The target was a bacterial protein containing a DUF1810 domain, and the binder was a nanobody of 122 residues. The site was a stretch of helices and loops where aromatic and aliphatic side chains lay among polar and charged ones. All structures and binding outcomes described here were computed, not measured in an assay.

Target sequence: MEKFYSKEKQQKYSVIGIEFEEIPLQRFIAGHSGGIPLCSGYETALDEIRAGFKSSHWIWYIFPQLKGLTSDTVTEYYALDGRKEAEEFLNHEILGKRLAEISSALLGLENSDPVSVFGLVDAYKIRSCMTLFSEISDNDVFDRVLEKFCMGTKDEKTLEILR

Starting nanobody: QVQLVESGGGSVQPGESLRLSCQASGRISDFLFMAWYRQAPGKQRELVARIWPGGITIYGDSAWGRFTISRDNTRNTVYLQMTSLNVEDTAVYYCNGLSFDSSDIGSLLDYWGRGTQVTVSS

The two are predicted to dock like this:
Amino acid sequence: MEKFYSKEKQQKYSVIGIEFEEIPLQRFIAGHSGGIPLCSGYETALDEIRAGFKSSHWIWYIFPQLKGLTSDTVTEYYALDGRKEAEEFLNHEILGKRLAEISSALLGLENSDPVSVFGLVDAYKIRSCMTLFSEISDNDVFDRVLEKFCMGTKDEKTLEILR
Amino acid sequence: QVQLVESGGGSVQPGESLRLSCQASGRISDFLFMAWYRQAPGKQRELVARIWPGGITIYGDSAWGRFTISRDNTRNTVYLQMTSLNVEDTAVYYCNGLSFDSSDIGSLLDYWGRGTQVTVSS
């Protein structure tokens, strides 16, 4: 069994090797607050979406996706642990409300090209996020974003994990 | 390369208080979060408390109501104020921090201190 304190040299760790305690929604609240270094909070994210162009870092805690879609450590730190945590996020009085609000802001754009709004990598994250919440929510805003930006095409890997 | 150094451990009697400190060699404001863990003999490591920027905190079940995590960005120090200590609080307490890799925002860096011993005995 490996000891907790550092080895002889510092090493980068994958998120898989880092234990995150229950009550993980605080990681999203912290992101929304604007205090995370190198990143922006919810109000800035909403302003950028309304302006039609994402120009700072915030995708992971504003539009989360399920665990298991990528190997990127930051994305997996914020990824939702299955249907149960996704439902907790959606039903959270702040996080769920804001997800619906910023998704509605996307519908207000004249632009329907997700790459021009988000860039290629984050456009994929949007499809994964909208797919997830369209499957677990009665709010049709998520399906409408998929229709507008993704030609109604869902992320099959997300659907597979939800089965 | 950041180092975390714990201090303030020691031997106390049940009911007493103790404050642990974790000094970082870099800026703690650059961390995604800071945390305290503990490991008692024969037990698995458990979270005691975690703090994010902006003062958002969580506590493990054993610490709730008795312990307080706090941070001082100007001193680059994270504290754990422990009150109403009992024999079950005897453990090595570890400081932990998680930060973005500034050269690759897609990567995280995980830092651990060597720990400080807390012993509660009558």
């Amino acid at each position: 069994m490996e000891k907790f304190y550092s080895k002889e040299k510092q090493q980068k760790y994958s998120v898989i090797g880092i234990e995150f305690e229950e009550i993980p929604l605080q990681r999203f609240i912290a992101g929304h607050s604007g205090g995370i270094p190198l990143c922006s909070g919810y109000e800035t994210a909403l302003d950028e979406i309304r302006a039609g162009f994402k120009s700072s870092h915030w995708i992971w805690y504003i539009f989360p996706q399920l665990k298991g879609l990528t190997s990127d450590t930051v994305t997996e730190y914020y990824a939702l642990d299955g249907r149960k945590e996704a439902e907790e996020f959606l039903n959270h009085e702040i996080l769920g409300k804001r997800l619906a609000e910023i998704s509605s802001a996307l519908l207000g754009l004249e632009n329907s090209d997700p790459v021009s709004v988000f860039g290629l990598v984050d456009a994929y994250k949007i499809r994964s996020c909208m797919t997830l919440f369209s499957e677990i929510s009665d709010n049709d805003v998520f399906d409408r974003v998929l229709e507008k930006f993704c030609m109604g095409t869902k992320d099959e890997k997300t659907l597979e994990i939800l089965r | 390369q950041v180092q975390l150094v714990e201090s303030g451990g020691g031997s106390v009697q049940p009911g007493e208080s103790l404050r642990l400190s974790c000094q970082a060699s870099g800026r703690i404001s650059d961390f995604l979060f800071m945390a305290w863990y503990r490991q008692a003999p024969g037990k698995q490591r458990e979270l005691v408390a975690r703090i994010w920027p902006g003062g958002i905190t969580i506590y493990g079940d054993s610490a709730w109501g008795r312990f307080t995590i706090s941070r001082d960005n100007t001193r680059n120090t994270v504290y754990l104020q422990m009150t109403s200590l009992n024999v079950e609080d005897t453990a090595v307490y570890y400081c932990n921090g998680l930060s973005f890799d500034s050269s690759d925002i897609g990567s995280l860096l995980d830092y651990w201190g060597r720990g400080t011993q807390v012993t509660v005995s009558s």

Residues are numbered sequentially along each chain, not by an antibody scheme. At the start, the binder's CDR1 lay against target Ile36 and Tyr77, CDR2 against the helix bearing Gln26 to Ala30, and CDR3 against Leu38, Trp60 and the segment from Thr73 to Tyr77. Every substitution was made in the binder, and each mutant was compared with the parent, meaning the best design up to that point.

The first mutant was G106S, in CDR3, where the glycine backbone hydrogen-bonded to target Thr73 and Val74. In this mutant, predicted recognition of the target was better, and it became the parent. The binder shifted, keeping the backbone bond to Val74 and losing its hold on Thr73 at this position, while the serine packed against target Asp72. A small side chain probably supplied contact that glycine could not.

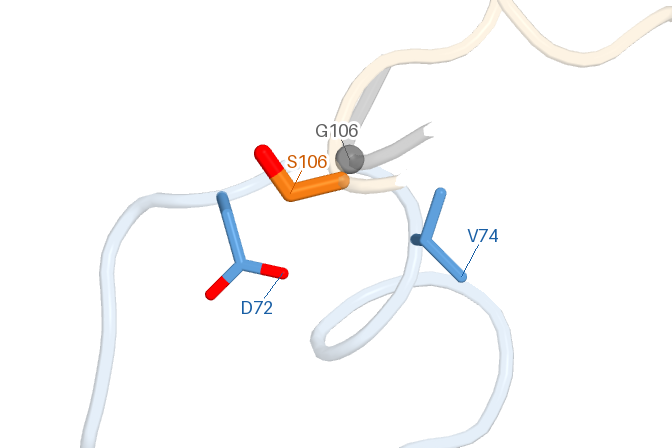
G106S beside target Asp72 and Val74, with the old side chain in gray, the new one in orange and target residues in blue. The close-ups each come from a single predicted structure, whose polar contacts are dashed; the text follows the consensus of the predictions, so the two can differ.

R50N+Y111K changed a CDR2 arginine that grazed target Ile23 and a CDR3 tyrosine with no steady target contact. The pair was expected to weaken binding greatly, and was discarded. No reliable bound arrangement emerged. Such sparse contacts did not explain the loss, and neither substitution could be blamed alone.

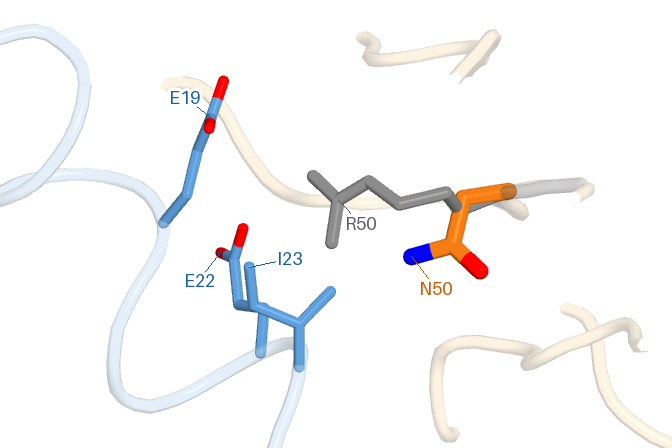
R50N, laid onto the parent's pose, near target Glu19, Glu22 and Ile23.

L32W enlarged a CDR1 leucine that rested on target Ile36 and Tyr77. The computed result was a severe deterioration in binding, and the leucine stayed. The mutant could not be placed on the target with confidence. An indole ring was plausibly too bulky for a space that had suited leucine.

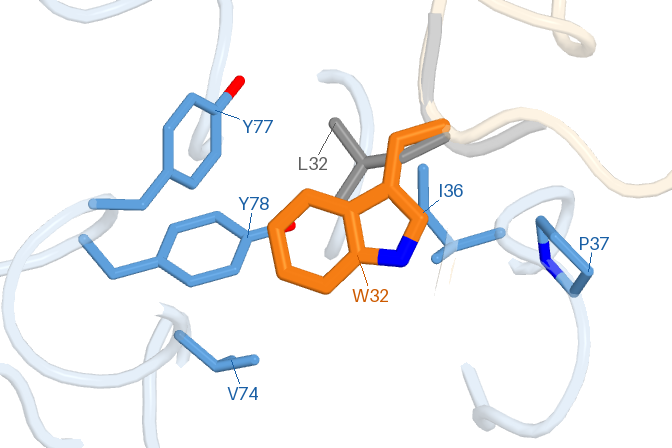
L32W, laid onto the parent's pose, with target Ile36, Pro37, Val74, Tyr77 and Tyr78.

F100I+S106E altered two CDR3 residues: Phe100, which packed on target Ile36, Cys39 and Val74, and Ser106, which met Asp72 and Val74. The mutant's predicted affinity rose above the parent's, and both substitutions were carried forward. In a shifted pose, Ile100 lay against target Leu38 and Val74, and framework Arg45 reached target Phe4. Glu106 formed a salt bridge with target Lys125, hydrogen-bonded to Trp60 and Thr75, packed on Trp60 and Asp72, and made backbone bonds with Thr73 and Val74. This network may have offset the like charges of nearby target Asp72 and Asp122, although the gain could be credited only to the pair.

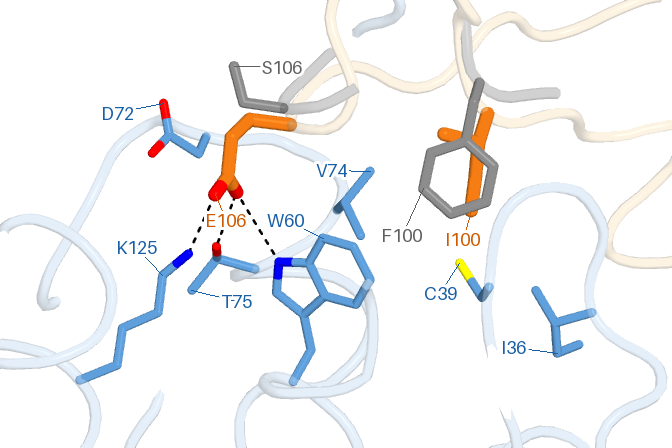
F100I+S106E among target Ile36, Cys39, Trp60, Asp72, Val74, Thr75 and Lys125.

W52F replaced a CDR2 tryptophan that covered target Gln26, Arg27 and Ala30 and hydrogen-bonded to Tyr77. In the model it seemed to diminish affinity, so Trp52 was retained. Phenylalanine covered the same helix and also touched target Ile23, but the bond to Tyr77 disappeared and the binder moved. Tryptophan probably suited this position because it combined a broad ring with an NH donor, which phenylalanine lacks.

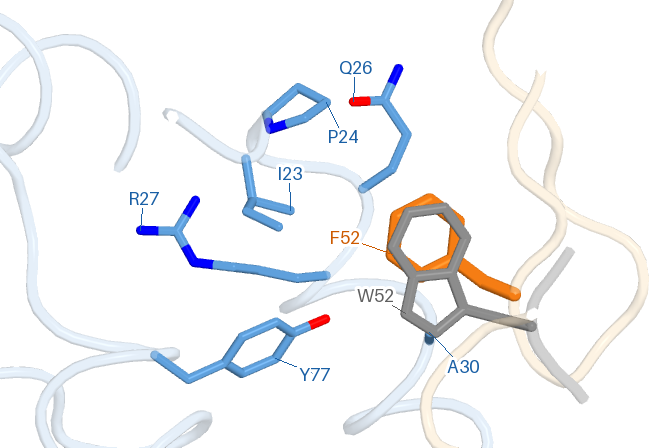
W52F with target Ile23, Pro24, Gln26, Arg27, Ala30 and Tyr77.

F31A removed a CDR1 ring that only brushed target Pro37. This substitution sharply weakened predicted binding and was dropped. The calculation gave no dependable complex. So marginal a contact could hardly account for the effect; the ring may instead have supported the shape of the binder's own loop.

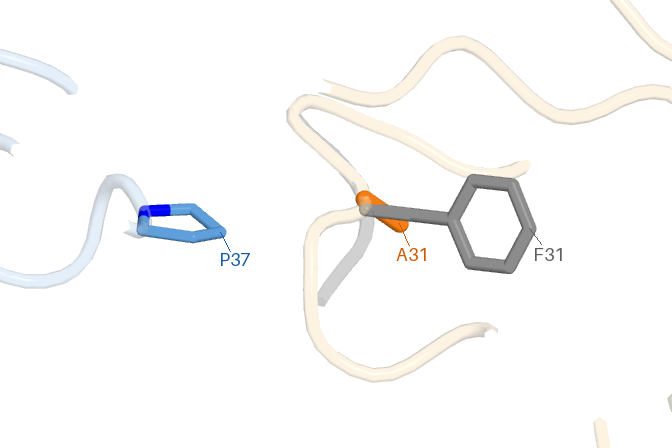
F31A, laid onto the parent's pose, beside target Pro37.

L108F changed a CDR3 leucine that packed on target Thr73, Val74 and Tyr77 and bonded to Thr73 through its backbone. Modelled recognition of the target was much poorer, and the parent stood. Phenylalanine kept all these partners, but the pose shifted, separating binder Ile100 from target Val74 and binder Ile58 from target Pro24. The contacts did not explain the size of the loss, though a rigid ring may have fitted less well than leucine.

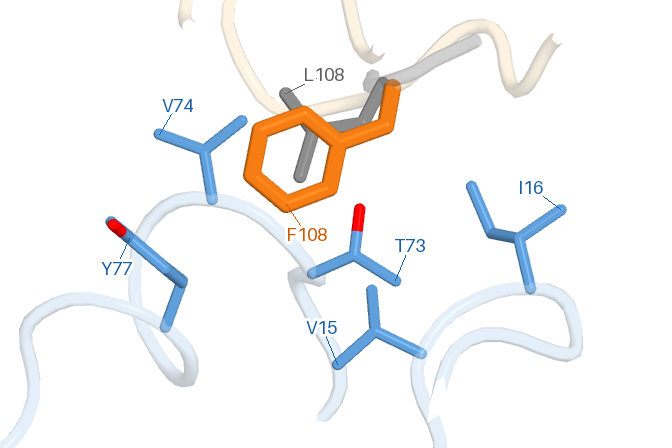
L108F, with the parent laid onto the mutant's pose, near target Val15, Ile16, Thr73, Val74 and Tyr77.

L32I+I105P combined changes in two loops. Leu32 touched target Ile36 and Tyr77, while Ile105, in CDR3, packed on target Leu38, His57 and Trp60. The combination was expected to weaken binding and was not kept. Ile32 preserved the leucine's partners, whereas Pro105 only skimmed target Trp60 and Val74. The lost packing at position 105 was the likelier cause, but the substitutions were not tested separately.

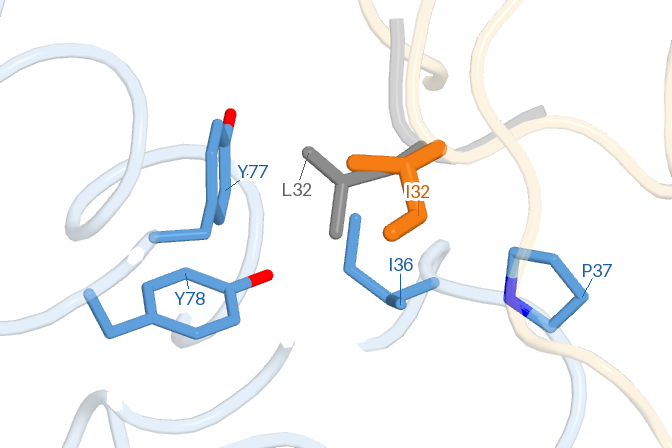
L32I with target Ile36, Pro37, Tyr77 and Tyr78.

D110N neutralized a CDR3 aspartate in light contact with target Tyr5 and Gln10. Computed binding held roughly steady, and the parent was unchanged. The asparagine lay just as loosely against target Gln10 and Ser14, suggesting that charge mattered little at this edge. The contact between binder Arg45 and target Phe4 also vanished without evident cost.

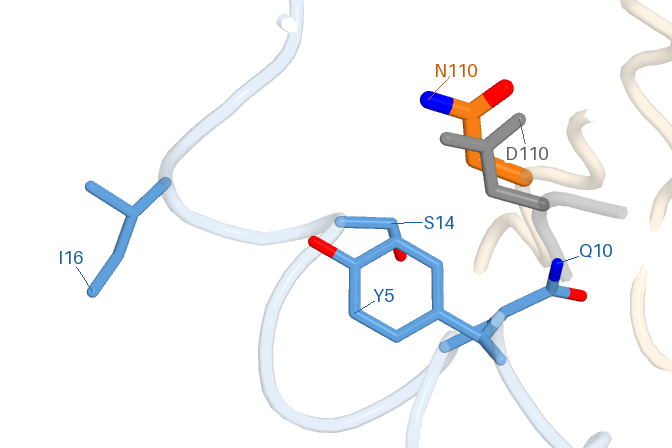
D110N near target Tyr5, Gln10, Ser14 and Ile16.

I100Y+I105L exchanged two CDR3 isoleucines, the first lying on target Leu38 and Val74, the second on Leu38, His57 and Trp60. The mutant's predicted affinity sank below the parent's, and both isoleucines remained. Tyr100 met target Pro37 and Val74, and Leu105 kept the old partners. As the binder shifted, its Glu106 lost the hydrogen bond to target Trp60 and its Leu32 left target Ile36. Either substitution might have disturbed these neighbors.

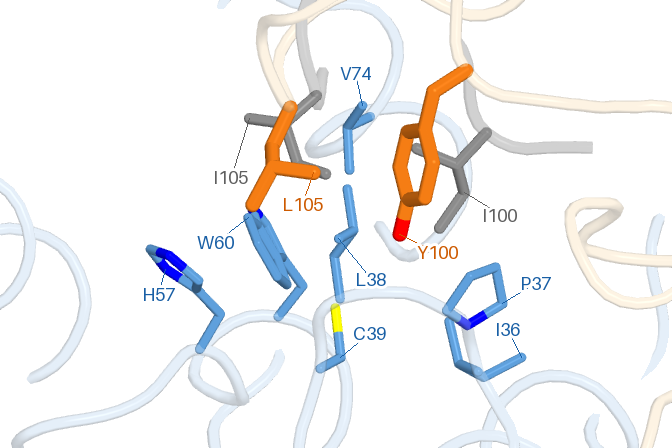
I100Y+I105L among target Ile36, Pro37, Leu38, Cys39, His57, Trp60 and Val74.

I105F placed an aromatic ring where isoleucine met target Leu38, His57 and Trp60. It appeared to diminish modelled affinity and was set aside. The ring reached the same residues, but binder Glu106 again lost its hydrogen bond to target Trp60, and binder Ile100 parted from target Leu38. Together with the proline and leucine mutants, this suggested that isoleucine's particular shape filled the patch while leaving adjacent residues well placed.

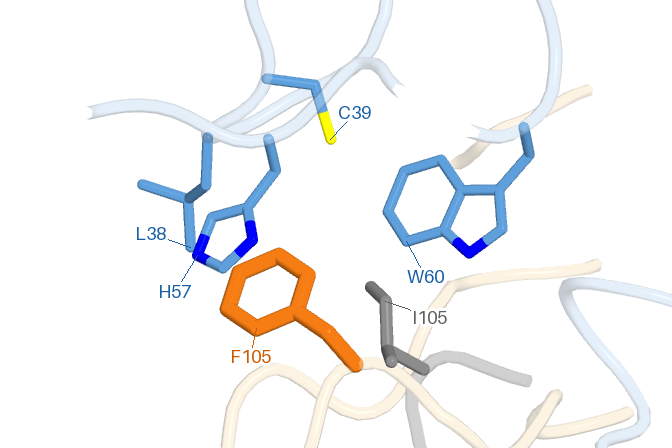
I105F with target Leu38, Cys39, His57 and Trp60.

E106L removed the carboxylate that paired with target Lys125 and hydrogen-bonded to Trp60 and Thr75, close to the acidic Asp72 and Asp122. The substitution weakened predicted binding, so Glu106 stayed. Leucine kept the packing on target Asp72 and the backbone bonds to Thr73 and Val74, but none of the polar side-chain interactions. Those interactions were apparently worth more than relief from the neighboring negative charges.

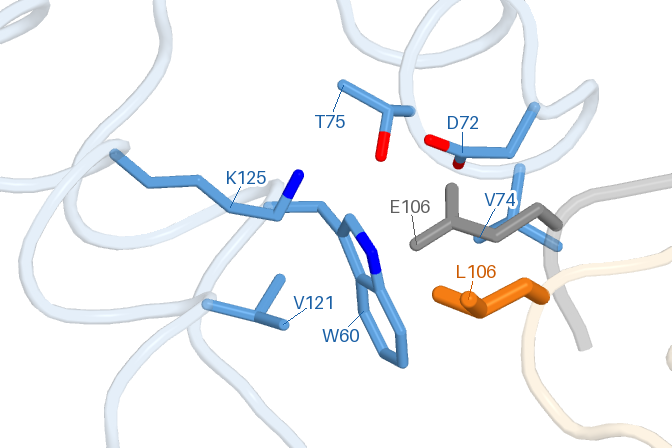
E106L with target Trp60, Asp72, Val74, Thr75, Val121 and Lys125.

F33D put a small acidic residue in place of a CDR1 phenylalanine that packed on target Tyr77. Predicted recognition of the target was far better, and this mutant became the parent. Asp33 hydrogen-bonded to Tyr77, and in the adjusted pose binder Trp52 reached target Ile23. A tyrosine hydroxyl is a good donor to a carboxylate, and that directed bond probably served better than nonpolar contact alone.

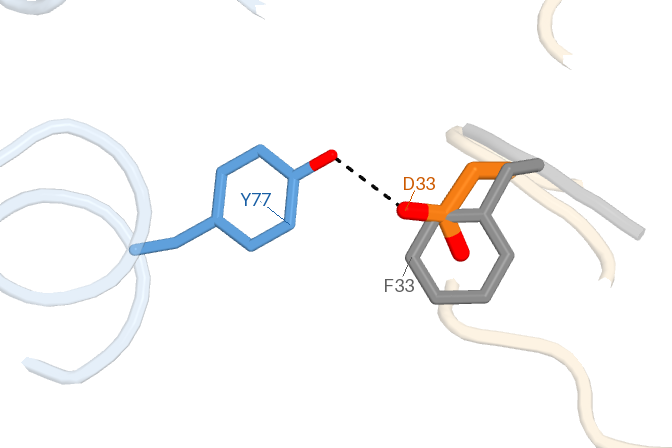
F33D beside target Tyr77.

I58A shortened a CDR2 side chain that rested on target Pro24 and Gln26. It was expected to improve binding and was carried forward. Alanine made only faint contact with those residues, but new packing appeared elsewhere: binder Trp52 on target Pro24, binder Pro53 on target Ile36, and binder Asp33 on target Tyr77. Removing bulk may have let the neighboring residues settle more closely.

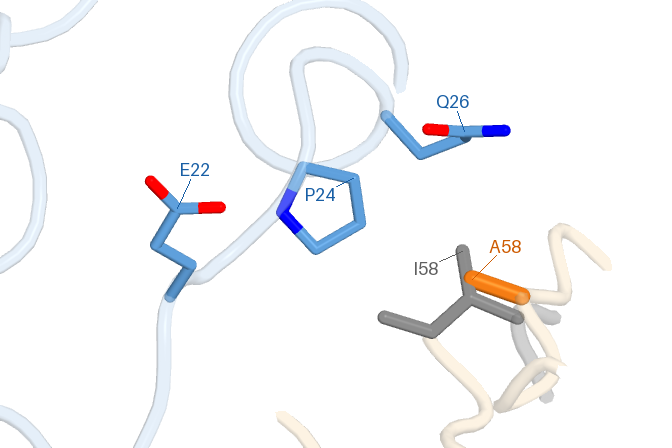
I58A near target Glu22, Pro24 and Gln26.

D33F restored phenylalanine, now alongside Ala58, where aspartate both packed on and hydrogen-bonded to target Tyr77. Computed binding deteriorated greatly, and Asp33 was kept. The ring still touched Tyr77, but the hydrogen bond was gone and the pose moved. The preference for aspartate thus held with either residue at position 58, supporting the inference that the polar bond mattered.

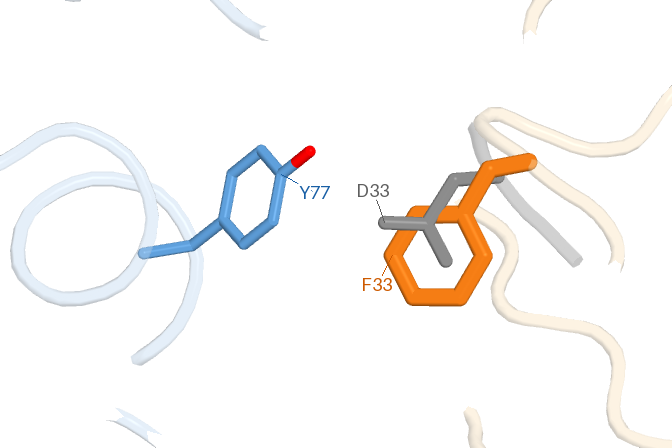
D33F beside target Tyr77.

The best design overall was the I58A mutant, which differed from the start by F33D+I58A+F100I+G106E. Its predicted binding was far better than that of the starting nanobody, and its interface was modelled with confidence.

Final nanobody: QVQLVESGGGSVQPGESLRLSCQASGRISDFLDMAWYRQAPGKQRELVARIWPGGITAYGDSAWGRFTISRDNTRNTVYLQMTSLNVEDTAVYYCNGLSIDSSDIESLLDYWGRGTQVTVSS

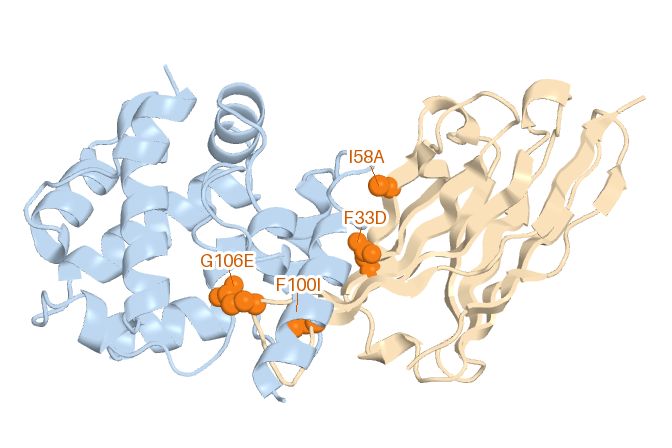
The whole final complex, with the target in pale blue, the binder in pale orange and the side chains that differ from the start as orange spheres.

The predictions favored a binder that met this target's polar groups with specific partners and surrounded them with closely fitted hydrophobic residues. Target Tyr77 was central, served by hydrogen bonds from binder Asp33 and Trp52 and by packing from Leu32, Leu98 and Leu108. Glutamate was favored at binder position 106, where it could reach target Lys125, Trp60 and Thr75 while its backbone paired with Thr73 and Val74. Isoleucine suited position 105, against target Leu38, His57 and Trp60, and was accommodated at position 100. In CDR2, the preferred arrangement was tryptophan at 52 along the target's Gln26 helix, with a small residue at 58.

The predictions disfavored larger aromatic rings at binder positions 32, 105 and 108, and the loss of side-chain hydrogen bonding at 33, 52 or 106. They also argued for keeping Phe31 and for avoiding R50N+Y111K, since residues with little target contact were not necessarily free to change.